Substitutions in an antibody against a DUF4258 protein

Our target was a DUF4258 domain-containing protein from Roseateles, possibly just one domain of it: MTFKKFSIPQLERHIRRIVAQPTRVLWTRHAKQRMRQRHVSLEDALECLRKGRIGLPPEVDIPSARLICRLQWYGAARNVQVCVALDDEDPELIVVTVIA

We started from this antibody Fv, with heavy (H:) and light (L:) chains numbered sequentially and target residues left unprefixed: VH: DVQLQESGPSLVKPSQTLSLTCSVTGDSIEFDGWSWIRKFPGNRLEYMGFVDMLGKAYYNPSLKSRISITRDTSKNQYYLDLNSVTTEDTATYYCANFNLEYWGQGTLVTVSA VL: DIVLTQSPATLSVTPGNSVSLSCRASQSIKKYLHWYQQKSHESPRLLIKYASQLLSGIPSRFSGSGSGTDFTLSINSVETEDFGMYFCQQSLTQPWTFGGGTKLEIK

This is the structural model for those sequences.
């Protein structure tokens, strides 16, 4: 896939499709550490991926050529943001960090 | 680093339930899916099933309703129960993560009268 | 179920020579094909994911190619530690399935 050519709505739909199978979401060590520090549960982060919106233009991480998307969700009690990486050659969704 | 270790009996009698535990260290099991695989005599590998990050299990139809895979996130362990075993269930059993990147050492289970 | 047929069943090679191992799927699995090495008394070790993506820490003499139904694992200049079993595995369709394996042995 060529994610750099996707519109924001297309990126959001793709992310939601992957997250429908949660084992296709790869949690980096850094993302897990942030979730622990900020008291963000797995369910909160997944809800952000299912319902969140990309508010800022996605950016390309030059060394990896991955497209970085930041989804934001004002769910139950708190503002949660989840940063993900999309790789044209990899079907999984990589969670890079979590901000809350 | 993630490490997996199988434990359980090495000998089970026909018609009994084979019960194995996989203990995971180095990461929390709630952030991945967790698989069971077995290797029969003669080097045939069979994917048995997995439990996902939300605790739902998925099974190879070849095992019908004989198989159960469960987990306990508080113990960082997940489990295999295989009911009504026969000698054809004699195999080396492996635990592994969902994408089969991290494997346990394997445990030989012999089903014999 | 998707059947993966590996050939040859046994491959004898002198260290320093190069080899290719074949895996053929009974229907298209796109690039959802993975390669494992298993030495005697060890667990399987993932070498290549998604047909051609070499895992970190795996020697660069290993490479993979193919898509659809025909896949190849290549080992350039086989070393003595490379002898053992090699399995392919598909992850497109549940249940996931493995090939019957190729034994790589010293000639």
């Amino acid at each position: 896939m060529t994610f750099k050519k996707f519109s924001i709505p297309q990126l959001e739909r793709h992310i939601r499709r992957i997250v429908a199978q949660p084992t296709r979401v790869l949690w980096t060590r850094h993302a897990k550490q942030r979730m622990r520090q900020r008291h963000v549960s797995l369910e909160d982060a997944l809800e952000c991926l299912r319902k969140g919106r990309i508010g800022l233009p996605p950016e390309v991480d030059i060394p990896s050529a991955r497209l970085i998307c930041r989804l934001q969700w004002y769910g139950a009690a708190r503002n949660v943001q989840v940063c993900v990486a999309l790789d044209d050659e990899d079907p999984e969704l990589i969670v890079v960090t979590v901000i809350a | 680093d993630v490490q997996l270790q199988e434990s359980g009996p090495s000998l089970v009698k026909p018609s009994q339930t084979l019960s194995l535990t996989c203990s995971v260290t180095g990461d929390s099991i709630e952030f991945d899916g967790w698989s069971w695989i077995r290797k029969f005599p003669g080097n045939r590998l069979e994917y048995m099933g997995f439990v996902d990050m939300l605790g739902k299990a998925y099974y190879n139809p070849s095992l019908k309703s004989r198989i159960s895979i469960t987990r306990d996130t508080s113990k960082n362990q997940y489990y295999l129960d295989l009911n009504s075993v026969t000698t054809e269930d004699t195999a080396t059993y492996y635990c592994a993560n969902f994408n089969l990147e991290y494997w346990g050492q394997g445990t030989l289970v012999t089903v014999s009268a | 179920d998707i059947v993966l047929t590996q050939s040859p069943a046994t491959l004898s090679v002198t260290p320093g020579n190069s080899v290719s191992l074949s895996c053929r799927a009974s229907q298209s699995i796109k690039k959802y094909l993975h390669w494992y090495q298993q030495k005697s008394h060890e667990s399987p070790r993932l070498l290549i994911k998604y047909a051609s993506q070499l895992l970190s820490g795996i020697p660069s003499r290993f490479s993979g190619s193919g898509s659809g139904t025909d896949f190849t694992l290549s080992i350039n200049s086989v070393e003595t530690e490379d002898f053992g079993m090699y399995f392919c595995q598909q992850s497109l369709t549940q249940p996931w399935t493995f090939g019957g394996g190729t034994k790589l042995e010293i000639k």

Nothing was measured experimentally; all structures and binding effects were computational predictions.

We began with H:E30I in CDR-H1, and the predicted interface was far less stable. The glutamate had only grazed L42, and with isoleucine no reliable pose emerged. So faint a contact did not explain the loss.

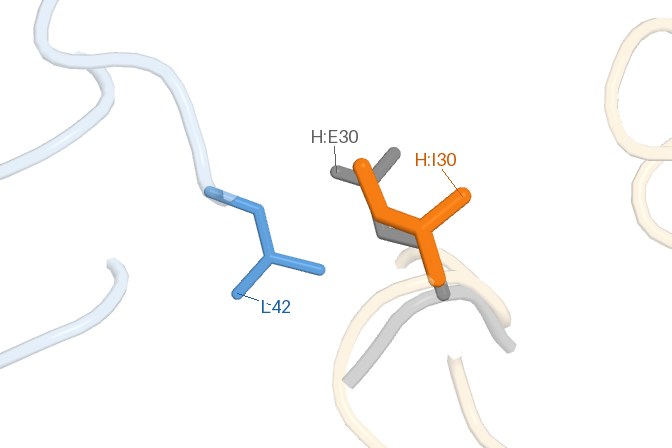
H:E30I beside target L42, with the old side chain gray, the new one orange and the target residue blue. The close-ups each come from a single predicted structure, whose polar contacts are dashed; the text follows the consensus of the predictions, so the two can differ.

The H:F98Y+L:W96H variant had a tighter predicted grip and became the incumbent. In CDR-H3, tyrosine rested against T23 as phenylalanine had, while neither residue at L:96 in CDR-L3 made steady target contact. H:M53 also gained packing against L42. We could not divide the credit between the substitutions.

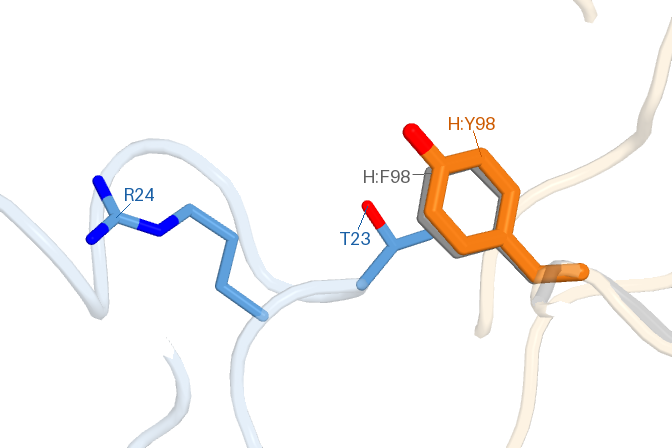
H:F98Y with target T23 and R24.

With H:F31W, the binder likely ranked far below the incumbent. This CDR-H1 phenylalanine lay among W27, K32, M35 and L42. Tryptophan reached the same residues, and H:M53 added contact with T23, so the contacts gave no clear cause. Perhaps the larger ring fitted less comfortably.

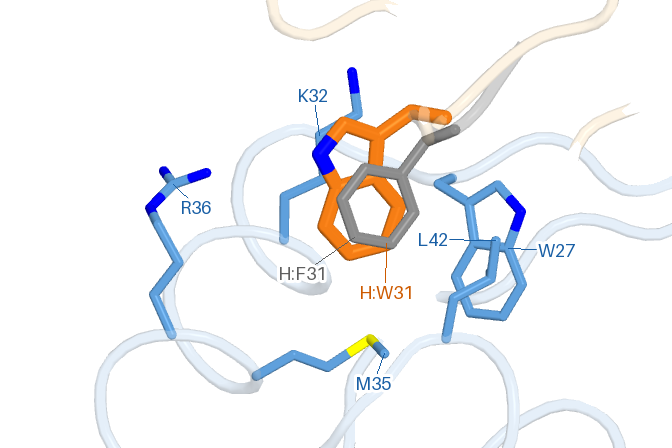
H:F31W among target W27, K32, M35, R36 and L42.

Grafting H:F31M+H:Y98H onto the incumbent greatly loosened its modelled grip, leaving no trustworthy pose. Flexible methionine replaced the ring against W27 and its neighbours, while a smaller, more polar ring replaced the tyrosine on T23. Either could have been costly.

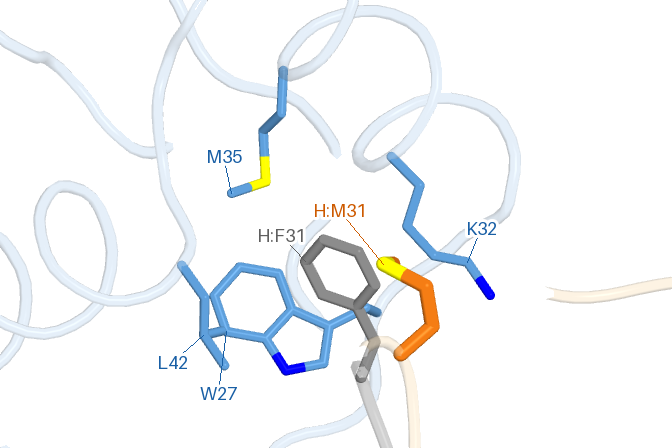
H:F31M, laid onto the earlier design's pose, with target W27, K32, M35 and L42.

For H:L54F+H:A57T, both in CDR-H2, predicted affinity fell sharply. The leucine had brushed P22, E43, L46 and R50, and the alanine had no lasting contact. Both replacements added bulk, but without a dependable pose we could not tell whether crowding mattered.

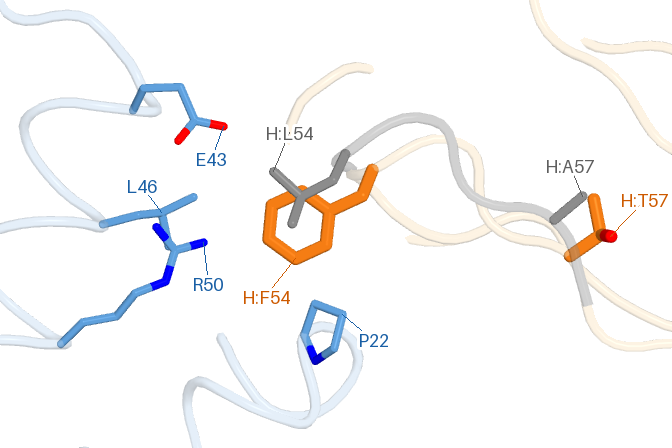
H:L54F+H:A57T with target P22, E43, L46 and R50.

After H:L54Q+L:Y50L, the modelled interface was much less stable, and its pose uncertain. Glutamine made the lightly engaged H:54 polar. In CDR-L2, L:Y50 had packed against P91 and E92 and hydrogen-bonded to E92, a bond leucine's side chain could not make. Their separate effects were unresolved.

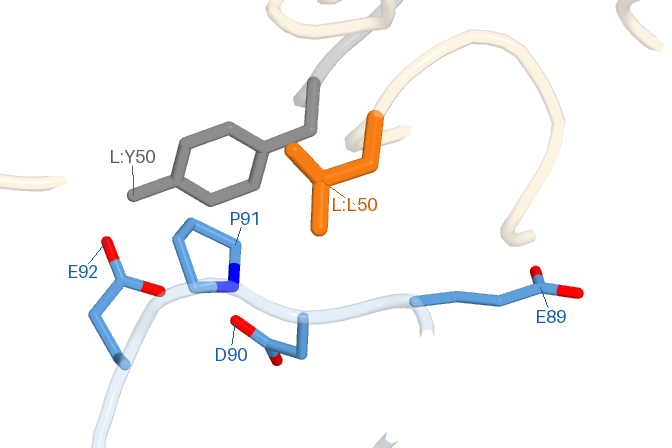
L:Y50L with target E89, D90, P91 and E92.

The predicted grip of H:D52R+L:Y50F was far looser, again with no settled pose. Phenylalanine kept the ring at L:50 but lacked the hydroxyl. Meanwhile, a long positive side chain replaced a short negative one that had skimmed P22 and T23 from CDR-H2, so the hydroxyl alone could not be blamed.

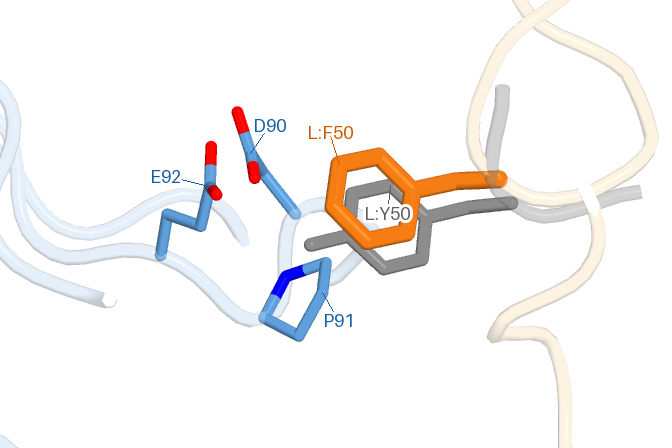
L:Y50F with target D90, P91 and E92.

With H:D27E+H:G33Q in CDR-H1, the binder likely ranked far beneath the incumbent, and could not be placed reliably. Glutamate kept the charge that had paired with K32 but lengthened its reach. Glutamine added a side chain where glycine had just met T23, possibly with too little room.

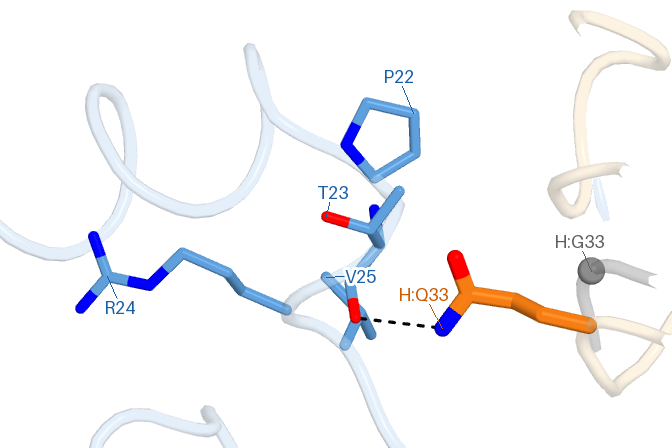
H:G33Q with target P22, T23, R24 and V25.

Adding H:M53F weakened the computed grip greatly. This CDR-H2 methionine had nestled against P22 and L42, whereas phenylalanine gave no convincing pose. A flexible chain plausibly suited that hydrophobic surface better than a rigid ring.

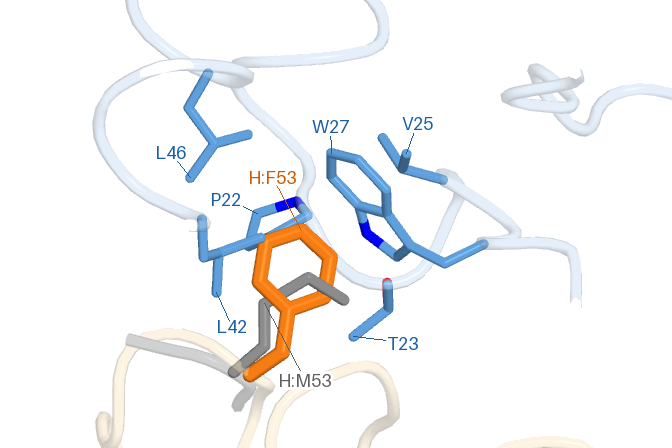
H:M53F with target P22, T23, V25, W27, L42 and L46.

For H:G26Q+L:Y50V, expected affinity dropped steeply, and the pose was unresolved. The CDR-H1 glycine had lightly touched R29, and replacing it may have restricted the backbone. Valine also removed the ring and hydroxyl that had engaged P91 and E92. Neither effect was isolated.

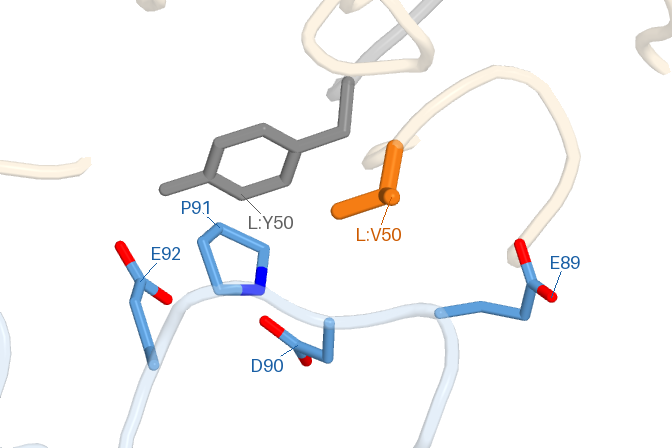
L:Y50V with target E89, D90, P91 and E92.

The predicted interface after H:F50G was far less stable. This CDR-H2 phenylalanine had pressed against T23, and glycine made no steady contact. Removing the ring probably left a gap, and may also have deprived nearby loops of support.

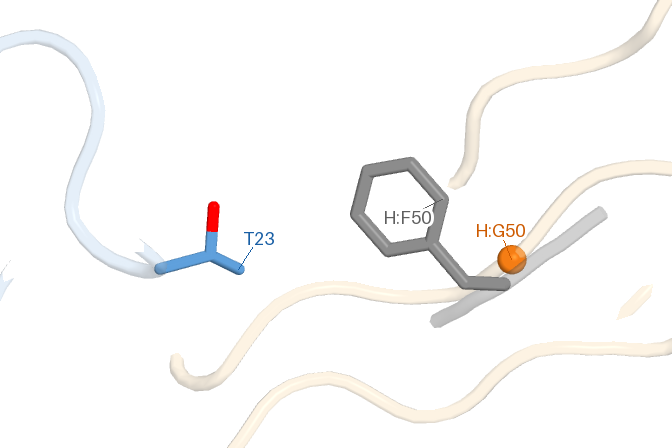
H:F50G with target T23.

The H:L54D+L:Y50K variant had a much looser modelled grip. Aspartate formed a salt bridge with R50, lysine packed on D90 and bridged to D90 and E92, and H:D52 gained packing on P22. However, the tyrosine's P91 packing disappeared, as did H:M53's contact with L42 and L:Q53's hydrogen bond to the E89 backbone. The new charge pairs apparently did not repay those losses.

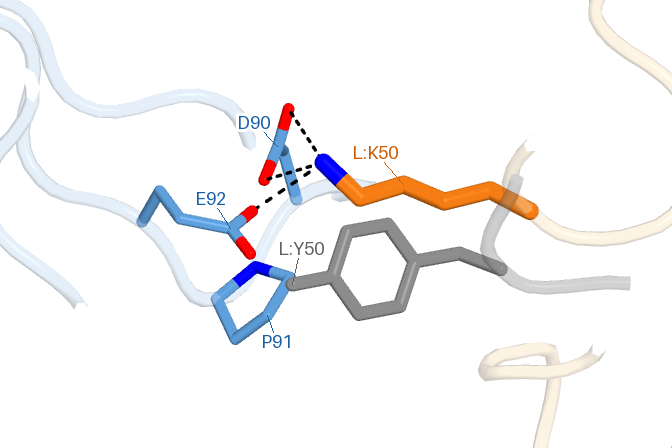
L:Y50K with target D90, P91 and E92.

With H:N99R in CDR-H3, the binder likely ranked above the incumbent, and replaced it. Asparagine had hydrogen-bonded to E92. Arginine formed a salt bridge there, packed against L26 and E92, and hydrogen-bonded to the T23 backbone. Its length and charge plausibly let it fasten both stretches of the target at once.

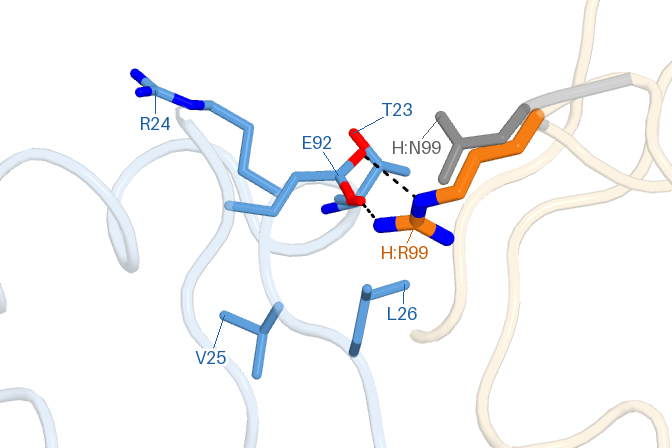
H:N99R with target T23, R24, V25, L26 and E92.

Introducing H:E30F loosened the predicted grip. Glutamate by now packed against L42, and phenylalanine did too, so the contacts did not explain the decline. As with isoleucine, a hydrophobic replacement was not rewarded, suggesting that the glutamate's polarity or charge mattered.

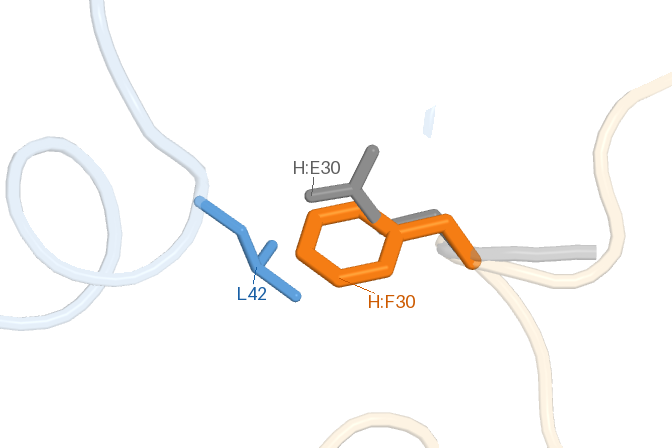
H:E30F with target L42.

For H:Y98H+L:Y50D, computed affinity diminished. Histidine kept contact with T23, and L:K31 gained a hydrogen bond to the E89 backbone. But aspartate gave up the tyrosine's contacts with P91 and E92 and put a negative charge near D90. Repulsion was a plausible contributor, though histidine may have shared the cost.

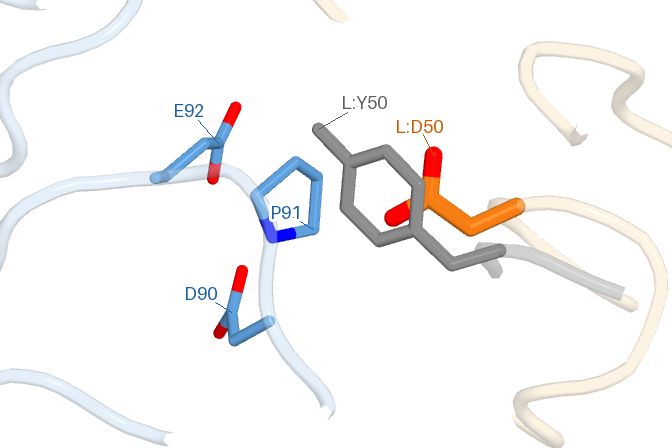
L:Y50D with target D90, P91 and E92.

After H:D27N+L:Y50I, the modelled interface was less stable. Neutral asparagine lost the salt bridge to K32 and scarcely reached it. Isoleucine kept P91 but let go of E92, and L:Q53 lost its bond to the E89 backbone. A new salt bridge from L:K31 to E89 apparently did not compensate.

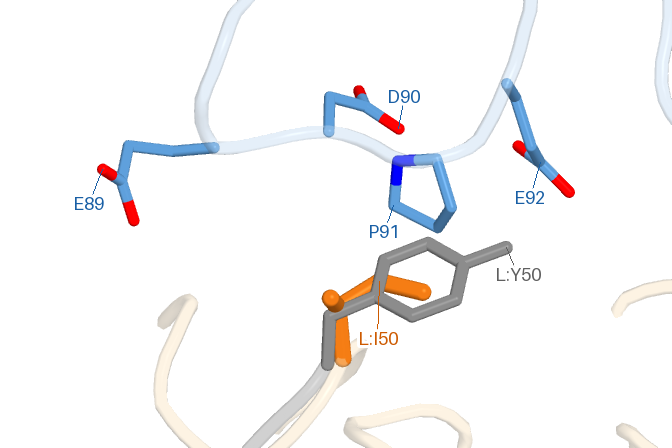
L:Y50I with target E89, D90, P91 and E92.

The L:Y32E+L:Y50L variant had a tighter predicted grip and became the incumbent. In CDR-L1, glutamate kept the tyrosine's packing on P91 and added a salt bridge to R24. Leucine gave up E92 but packed against D90 and P91, while the L:S91 backbone gained a hydrogen bond to R24. The same leucine had fared badly alongside H:L54Q, before H:R99 was present. Perhaps that arginine's hold on E92 made L:Y50 dispensable, although neither new substitution was tested alone.

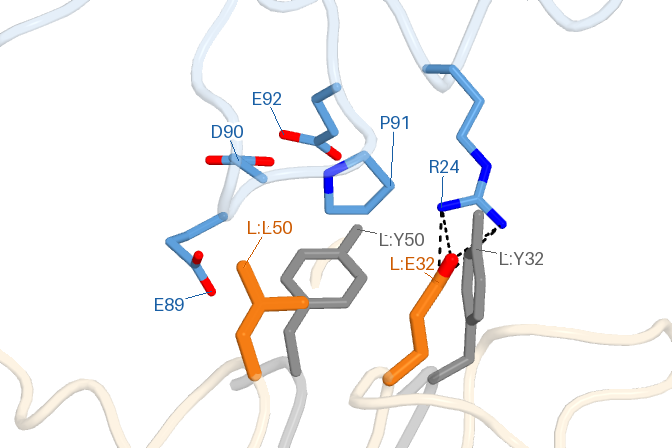
L:Y32E+L:Y50L with target R24, E89, D90, P91 and E92.

That was the best design overall, carrying H:F98Y+H:N99R+L:Y32E+L:Y50L+L:W96H. It had a confidently modelled interface and was predicted to bind far better than the start: VH: DVQLQESGPSLVKPSQTLSLTCSVTGDSIEFDGWSWIRKFPGNRLEYMGFVDMLGKAYYNPSLKSRISITRDTSKNQYYLDLNSVTTEDTATYYCANYRLEYWGQGTLVTVSA VL: DIVLTQSPATLSVTPGNSVSLSCRASQSIKKELHWYQQKSHESPRLLIKLASQLLSGIPSRFSGSGSGTDFTLSINSVETEDFGMYFCQQSLTQPHTFGGGTKLEIK

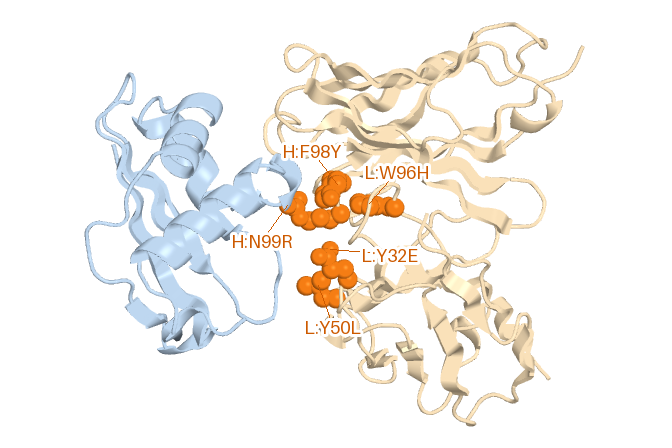
The final complex, with the target pale blue, the binder pale orange and side chains that differ from the start as orange spheres.

So what did this target want? The predictions favored close packing on its hydrophobic surface: phenylalanine at H:31 against W27, K32, M35 and L42, methionine at H:53 against P22, T23 and L42, and leucine at H:54 beside P22. Aromatic rings at H:50 and H:98 covered T23.

Around that packing, they favored well-placed charges. The clearest case was arginine at H:99, reaching both E92 and the T23 backbone. In the best design, H:D27 also paired with R29 and K32, L:K31 with E89, and L:E32 with R24, while leucine at L:50 covered D90 and P91.

They argued against larger rings at H:31 or H:53, stripping away the ring at H:50, and hydrophobic replacements for H:E30. Less certainly, since these came in pairs, they discouraged neutralizing H:D27, placing an acid near D90, and gaining salt bridges at the expense of existing packing.